# Refining a minibinder against ATP synthase subunit delta

The target is the delta subunit of ATP synthase from Thermotogota. Its binding site is a largely helical surface with an adjoining loop, mixing hydrophobic and polar side chains.

Target sequence: MRFSAVAGRYARALLNVAIEKEKEEEYLRFLDLVCQIYESSRELFDNPILKPEKKISLIKEIMKSFGQEMDEFQERFLTLVFERKRQKLLRNIRDLFEYEKILSEQKVPANLSIAHSPEDEELSLLRKFVRKYALKDPVFDISIDESLIAGALVEFEGFRLDTTVQGRLKRIAREALKRGEMS

Starting minibinder, 73 residues: MPPTLEEIAAMAAARLEAEGYSLEDYGVDLQEAFDGFMERVENYPLIRSNPKIFKIFMYIYLLVILEKRRRRR

Modelled complex:
């Protein structure tokens, strides 16, 4: 893979937002359409005679003709790309976004230990967190463990996320011992 | 009857006139600009087959020409 580090940063930032909003498919369609618009007239969109704000306004107008609206984060993303004169990377950003999106959709079995039976919203937040940080879609095997007090412990294949109150208390106690004057 | 591509280009030019540009003041011949634009988009069916898309891109093309000539004055 020969994508630049810059394109990688843009693609991951956009994917993290898309995962959080549960709009990964919509964001991929956004990138597809923006790439098509840019590639249809590179000369016009690369021309510095037009300010970035005008370029974004025109892209929004073209997207509207396809029945597609740009949300506020998509607009800020494109504005940044054009302000930094990085619009030539749009195809690379789109391709890397799709690649990492596909990785983040791969199902893996995961153990979820949690103090109380989770609501669907809590499971959704845990799923999103794992997808963003491990690029895997966990299928939870749920265990109730009241000794955790609150929060969740997620474990699979070398990944460990401990947001429990029990885990935080243990970390606080460990830090207090390190700062103690016992020696 | 749907408008011809030339009529759509005139609508794009009218939009620029409404925004304070004068094609005449900058010596822009609309027919010449239209012919040049058609050559540039010959192989882009996205632009040629959709009147709304064609109008927006024709507007952009004219805007770039006008802005380049404005800077030279």
């Amino acid at each position: 893979m020969r994508f630049s580090a810059v394109a990688g940063r843009y693609a991951r930032a956009l994917l993290n937002v898309a995962i959080e909003k549960e709009k990964e498919e919509e964001y991929l369609r956004f990138l597809d359409l923006v790439c098509q618009i840019y590639e249809s007239s590179r000369e016009l969109f690369d021309n510095p005679i037009l300010k970035p704000e005008k370029k974004i306004s025109l892209i929004k107008e073209i997207m509207k003709s396809f029945g597609q609206e740009m949300d506020e984060f998509q607009e800020r993303f494109l504005t940044l790309v054009f302000e930094r004169k990085r619009q030539k990377l749009l195809r690379n950003i789109r391709d890397l976004f799709e690649y990492e999106k596909i990785l983040s959709e791969q199902k893996v079995p995961a153990n979820l230990s949690i103090a109380h039976s989770p609501e669907d919203e809590e499971l959704s937040l845990l799923r999103k967190f794992v997808r963003k940080y491990a690029l895997k879609d966990p299928v939870f095997d749920i265990s109730i463990d009241e000794s955790l007090i609150a929060g969740a412990l997620v474990e699979f294949e070398g990944f460990r996320l401990d947001t429990t109150v029990q885990g935080r208390l243990k970390r606080i106690a460990r830090e207090a011992l390190k700062r103690g004057e016992m020696s | 009857m749907p408008p011809t591509l030339e009529e759509i280009a005139a609508m794009a030019a009218a939009r620029l006139e409404a925004e304070g540009y004068s094609l005449e003041d900058y010596g822009v011949d609309l027919q010449e600009a239209f012919d040049g634009f058609m050559e540039r988009v010959e192989n882009y069916p996205l632009i040629r087959s959709n009147p709304k898309i064609f109008k927006i891109f024709m507007y952009i093309y004219l805007l770039v020409i006008l802005e380049k000539r404005r800077r030279r004055r």

The binder's helix 4 lies across target Leu44, Phe45, Leu58 and Ile62 and reaches the target's loop at Ile49 and Leu50. Each variant is built on the best design so far, called the parent. Every structure and every effect on binding described here comes from computation, not experiment.

## 1. Ile60Leu

Ile60Leu brings no predicted change in binding relative to the parent. On helix 4, leucine keeps isoleucine's contacts with target Leu44 and Leu58 and adds target Phe45. This hydrophobic patch seems to accept either shape, and the parent stays.

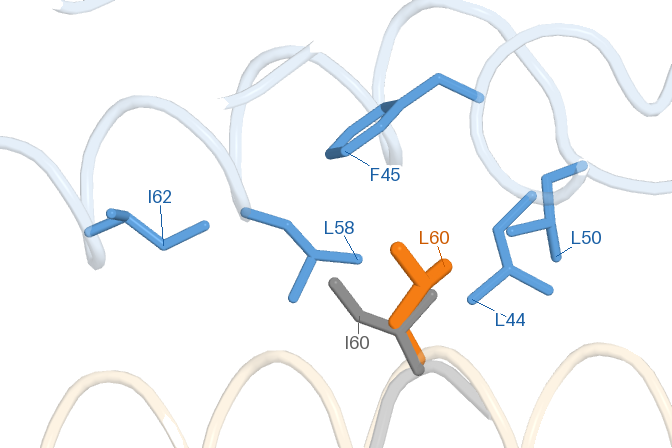
Ile60Leu, with the old side chain gray, the new one orange, and target residues including Leu44, Phe45 and Leu58 blue. These views use one predicted model apiece and draw its polar contacts as dashes; the text follows the consensus of the predictions, so the two can differ.

## 2. Arg15Tyr/Leu63Phe

If Arg15Tyr/Leu63Phe is made, the binder is predicted to bind far worse. In the parent, Arg15 on helix 1 forms a salt bridge with target Glu61, and Leu63 on helix 4 rests on target Leu50. The variant cannot be placed reliably, and either lost charge or added bulk could be responsible.

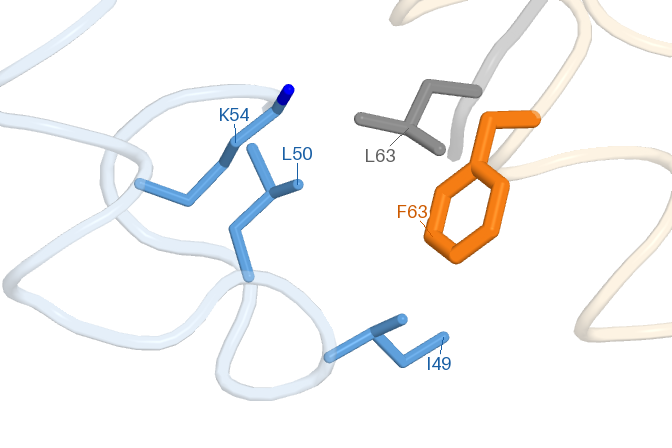
Leu63Phe beside target Ile49, Leu50 and Lys54.

## 3. Ile47Asp/Ile60Lys

The computed outcome of Ile47Asp/Ile60Lys is a large loss, with no dependable binding mode. The parent's Ile47, on helix 3, touches target Ser40, while Ile60 sits against target Leu44 and Leu58. Burying a charge among leucines is probably costly, although the aspartate may also contribute.

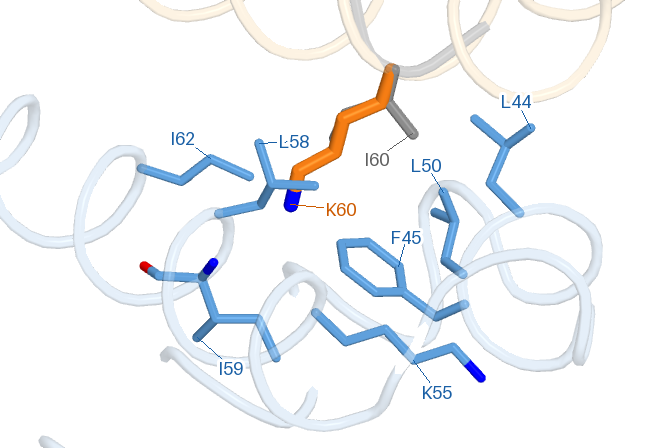
Ile60Lys laid onto the parent's pose, among target Leu44, Phe45 and Leu58.

## 4. Ile53Val

Ile53Val is predicted to stabilize binding. The smaller helix 4 side chain keeps target Phe66 and trades target Ser65 for Ile62, while binder Lys68 gains contact with target Ile49. Removing a methylene may let the helix settle more comfortably. This variant becomes the parent.

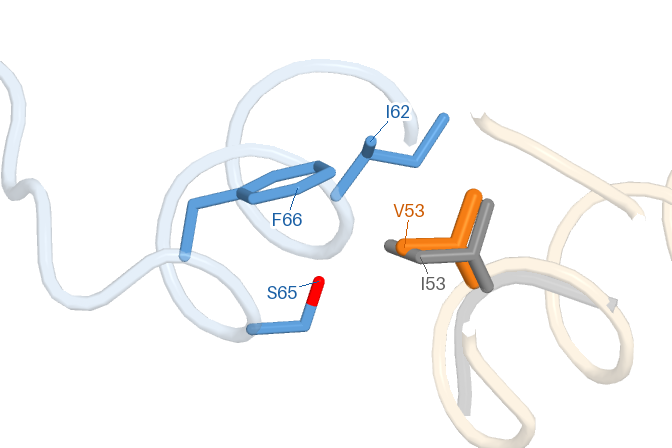
Ile53Val with target Ile62, Ser65 and Phe66.

## 5. Glu19Leu

Modelled binding after Glu19Leu is far worse than the parent's, and no convincing complex emerges. Glu19, on helix 1, only grazes target Lys54, so direct contacts do not explain the loss. Longer-range attraction between the opposite charges is one possibility.

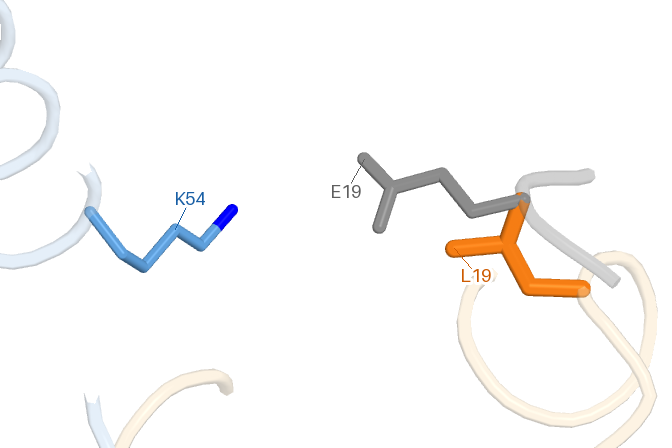
Glu19Leu near target Lys54.

## 6. Tyr59Ile/Val64Leu

With Tyr59Ile/Val64Leu applied, expected binding is greatly reduced, and the binder's placement becomes uncertain. On the parent's helix 4, Tyr59 hydrogen-bonds to target Lys54 and leans on Leu58, while Val64 meets target Leu44, Ile49 and Leu50. Isoleucine cannot supply that hydrogen bond, a plausible but unisolated cause.

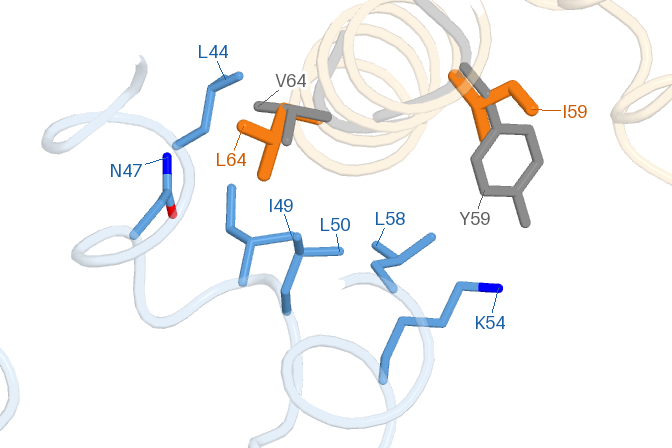
Tyr59Ile/Val64Leu with target Leu44, Leu50, Lys54 and Leu58.

## 7. Ile56Arg

Ile56Arg is a large predicted regression from the parent. Ile56, on helix 4, lies against target Glu61 and Ile62. Arginine might seem a natural partner for the glutamate, yet no reliable complex results, suggesting that this position needs compact, nonpolar packing.

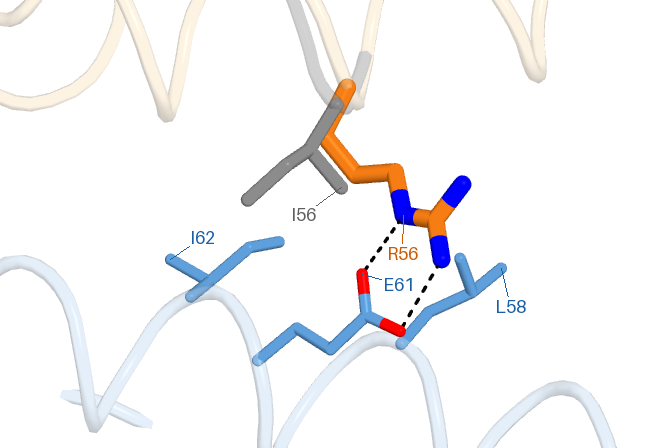
Ile56Arg beside target Leu58, Glu61 and Ile62.

## 8. Arg15Lys/Val53Leu

If Arg15Lys/Val53Leu is made, binding is expected to be far worse, with no trustworthy arrangement of the chains. Lysine keeps the charge but may not reproduce arginine's bridge to target Glu61. Leucine branches differently from valine and may fit poorly against target Ile62 and Phe66. The effects cannot be separated.

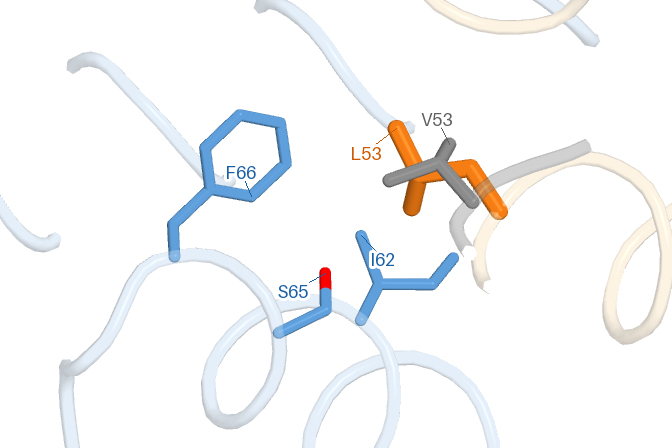
Val53Leu with target Ile62, Ser65 and Phe66.

## 9. Phe57Leu

The outcome of Phe57Leu is a loss in predicted binding. From helix 4, the phenyl ring touches target Ser41, Phe45 and Ile62, whereas leucine retains only Ile62. Binder Leu46 also loses target Gln36 and Phe66. In this parent, the smaller side chain apparently leaves the interface less well filled.

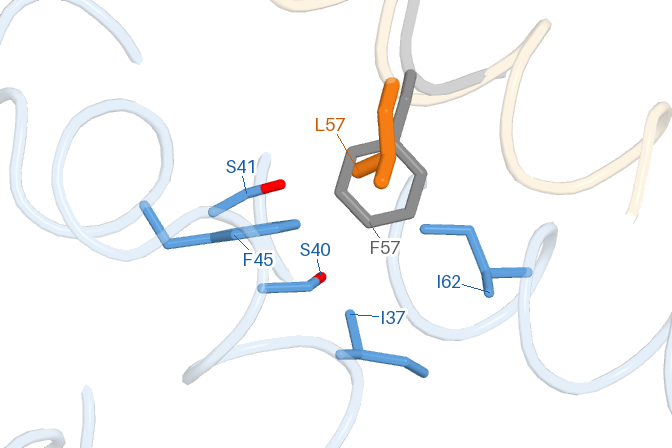
Phe57Leu among target Ser41, Phe45 and Ile62.

## 10. Phe57Tyr/Val64Leu

The computed verdict on Phe57Tyr/Val64Leu is neutral. Tyrosine preserves the ring's contacts and hydrogen-bonds to the backbone of target Ile37, while Leu64 adds target Asn47. These extra contacts bring no net advantage, so the parent stays. Tolerance of Leu64 here points toward Tyr59Ile as the likelier problem in variant 6.

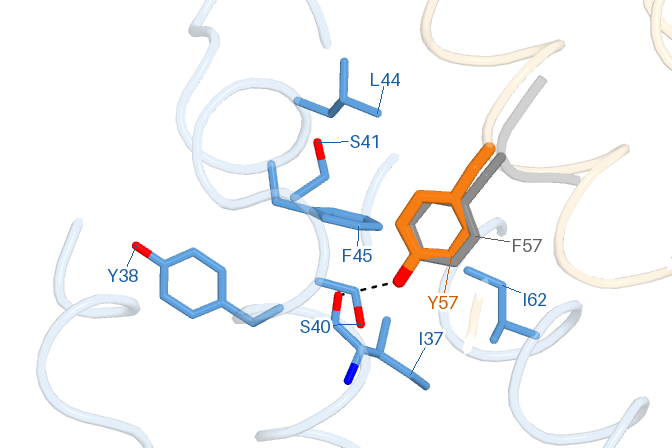
Phe57Tyr with target Ile37, Ser41, Phe45 and Ile62.

## 11. Arg15Lys/Phe57Ala

Predicted binding after Arg15Lys/Phe57Ala is far worse than the parent's, and the binder has no well-defined placement. Alanine probably leaves a gap against target Ser41, Phe45 and Ile62, but the bridge from binder position 15 to target Glu61 may suffer too.

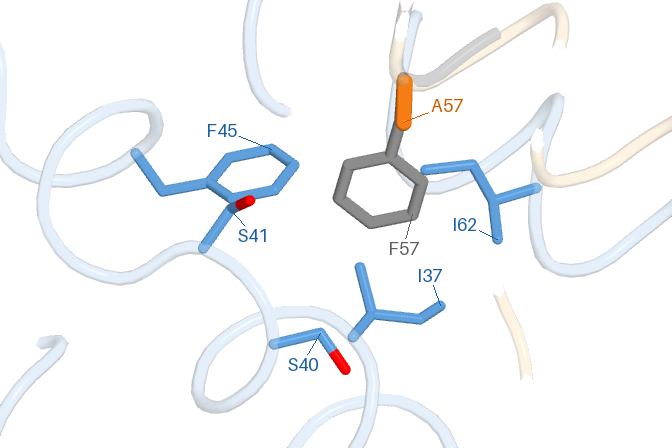
Phe57Ala laid onto the parent's pose, near target Ser41, Phe45 and Ile62.

## 12. Arg40His/Leu46Phe

With Arg40His/Leu46Phe applied, modelled binding is enhanced. On helix 2, position 40 exchanges a salt bridge with target Glu43 for hydrogen bonds to target Ser41 and the backbone of Ser40. On helix 3, Phe46 keeps target Gln36 and Phe66 and extends to Leu33 and Ile37, plausibly covering more hydrophobic surface. Neither substitution is tested alone, and both are carried forward.

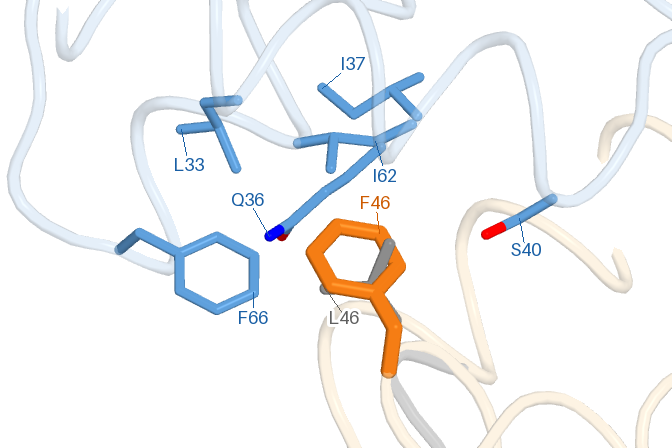
Leu46Phe among target Leu33, Gln36, Ile37 and Phe66.

## 13. Arg15Lys/Glu67Phe

Arg15Lys/Glu67Phe is a severe regression in computed binding, leaving no credible complex. The parent's Glu67, on helix 4, touches target Ile49, where a ring might be too bulky. However, Arg15Lys also appears in variants 8 and 11, making a disturbed bridge to target Glu61 a shared suspect.

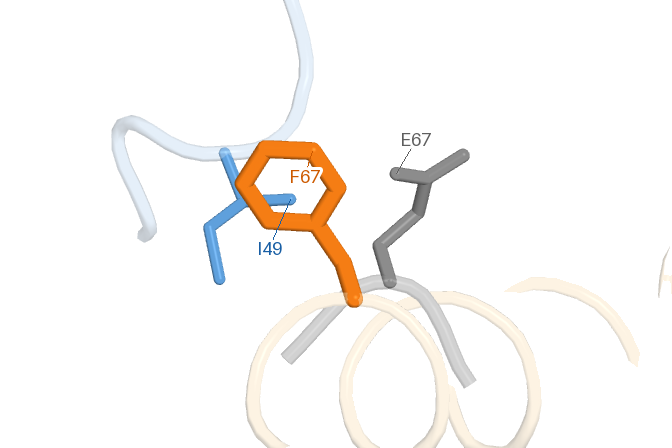
Glu67Phe beside target Ile49.

## 14. Arg15Val/Lys68Gly

If Arg15Val/Lys68Gly is made, the binder is predicted to bind worse. Valine loses the bridge to target Glu61 and finds no lasting contact. Lys68 only brushes target Asn47 and Ile49 in this parent, but glycine could also destabilize helix 4.

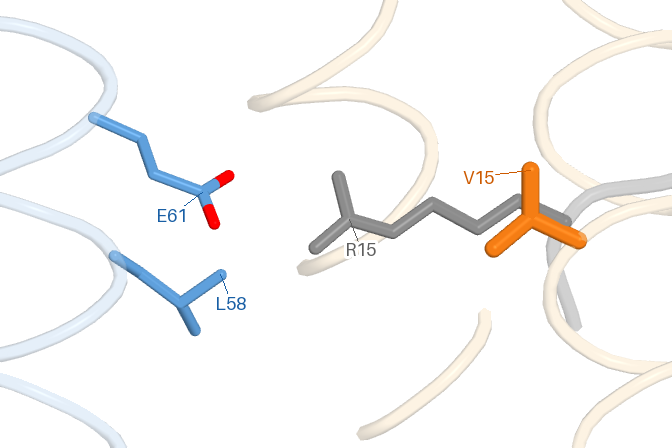
Arg15Val near target Leu58 and Glu61.

## 15. Arg15Tyr

The modelled outcome of Arg15Tyr alone is a large loss. Tyrosine makes no persistent contact with the target. Arginine's bridge to target Glu61 therefore seems worth more than any repulsion from nearby target Lys54, and this substitution may suffice to explain variant 2.

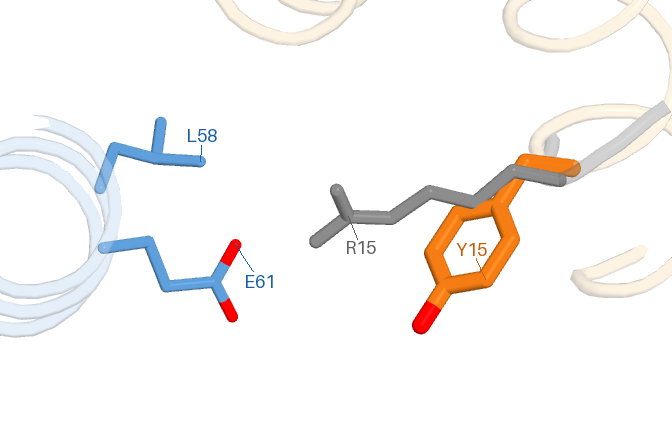
Arg15Tyr near target Leu58 and Glu61.

## 16. Phe46Tyr/Arg71Phe

Phe46Tyr/Arg71Phe is predicted to destabilize binding. Tyr46 hydrogen-bonds to target Ser40 and the Gln36 backbone but gives up target Leu33 and Ile37, and binder His40 loses its bond to target Ser41. Phe71, on helix 4, touches target Ile49 as arginine does. Trading hydrophobic packing for polar bonds may be unfavorable, although either substitution could be responsible.

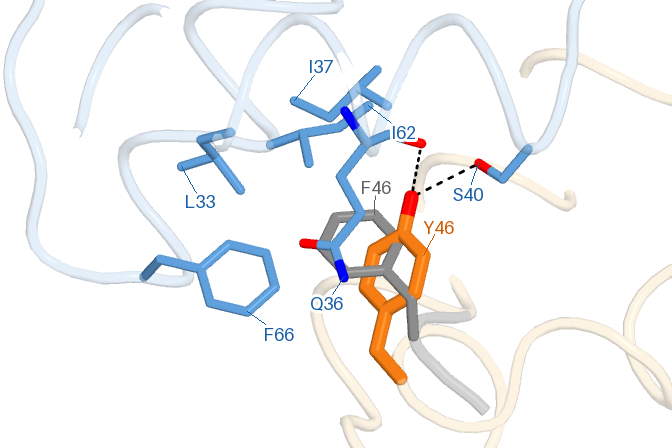
Phe46Tyr with target Leu33, Gln36, Ile37 and Ser40.

## 17. Phe57Leu/Val64Ile

Computed binding after Phe57Leu/Val64Ile is better than the parent's. Leu57 keeps target Ser41 and Phe45, releases Ile37, Ser40 and Ile62, and gains Leu44. Ile64 keeps target Leu44 and Leu50 and swaps Ile49 for Asn47. Elsewhere, binder Asn50, Ile56 and Tyr59 gain packing against target Phe66, Leu58 and Lys54, respectively.

Phe57Leu alone is unfavorable in variant 9, so its effect may depend on Ile64 or the inherited His40 and Phe46, or Ile64 may simply outweigh it. Both substitutions are carried forward.

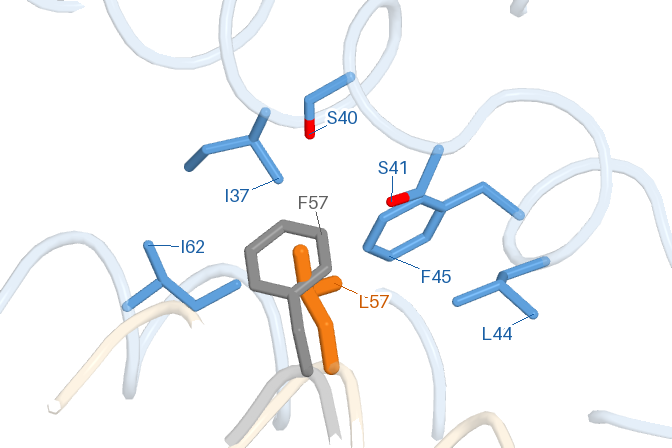
Phe57Leu among target Ser41, Leu44 and Phe45.

## 18. Ile60Phe/Ile64Leu

With Ile60Phe/Ile64Leu applied, predicted binding is maintained. Phe60 adds target Leu50 to its contacts with Leu44, Phe45 and Leu58, and Leu64 adds target Ile49. This stretch of helix 4 appears to accommodate more hydrophobic bulk without profiting from it, so the parent stays.

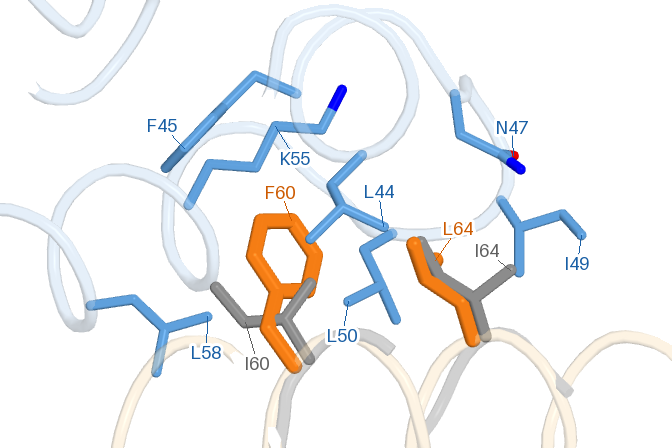
Ile60Phe/Ile64Leu with target Leu44, Phe45, Ile49, Leu50 and Leu58.

## The resulting design

The best design is variant 17, which carries Arg40His/Leu46Phe/Ile53Val/Phe57Leu/Val64Ile. It is predicted to bind far better than the starting design, with a confidently modelled interface.

Final sequence: MPPTLEEIAAMAAARLEAEGYSLEDYGVDLQEAFDGFMEHVENYPFIRSNPKVFKILMYIYLLIILEKRRRRR

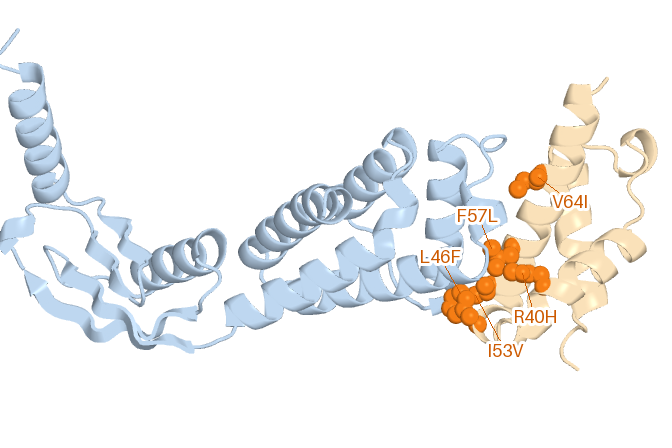
The whole final complex, with the target pale blue, the binder pale orange, and side chains that differ from the start as orange spheres.

## What this target wants from a binder

The predictions favor a hydrophobic face on helix 4, spanning target Leu44, Phe45, Leu50, Leu58, Ile62 and Phe66. In the binder, valine is preferred at position 53, and isoleucine over arginine at 56. Positions 60 and 64 accept several nonpolar shapes. Position 57 suits an aromatic ring, or leucine in the company of Ile64, His40 and Phe46.

Around that face, the favored designs keep Arg15 paired with target Glu61, and both Glu19 and Tyr59 near target Lys54. They also combine Phe46, reaching target Leu33 and Ile37, with His40, hydrogen-bonded to the backbone of target Ser40.

The predictions argue against replacing Arg15 or making Glu19 a leucine, and against putting charge into the hydrophobic face. Paired substitutions also cast doubt on alanine at 57, isoleucine at 59 and tyrosine at 46. Extra contacts do not ensure better predicted binding, so each substitution is best judged in the design that will carry it.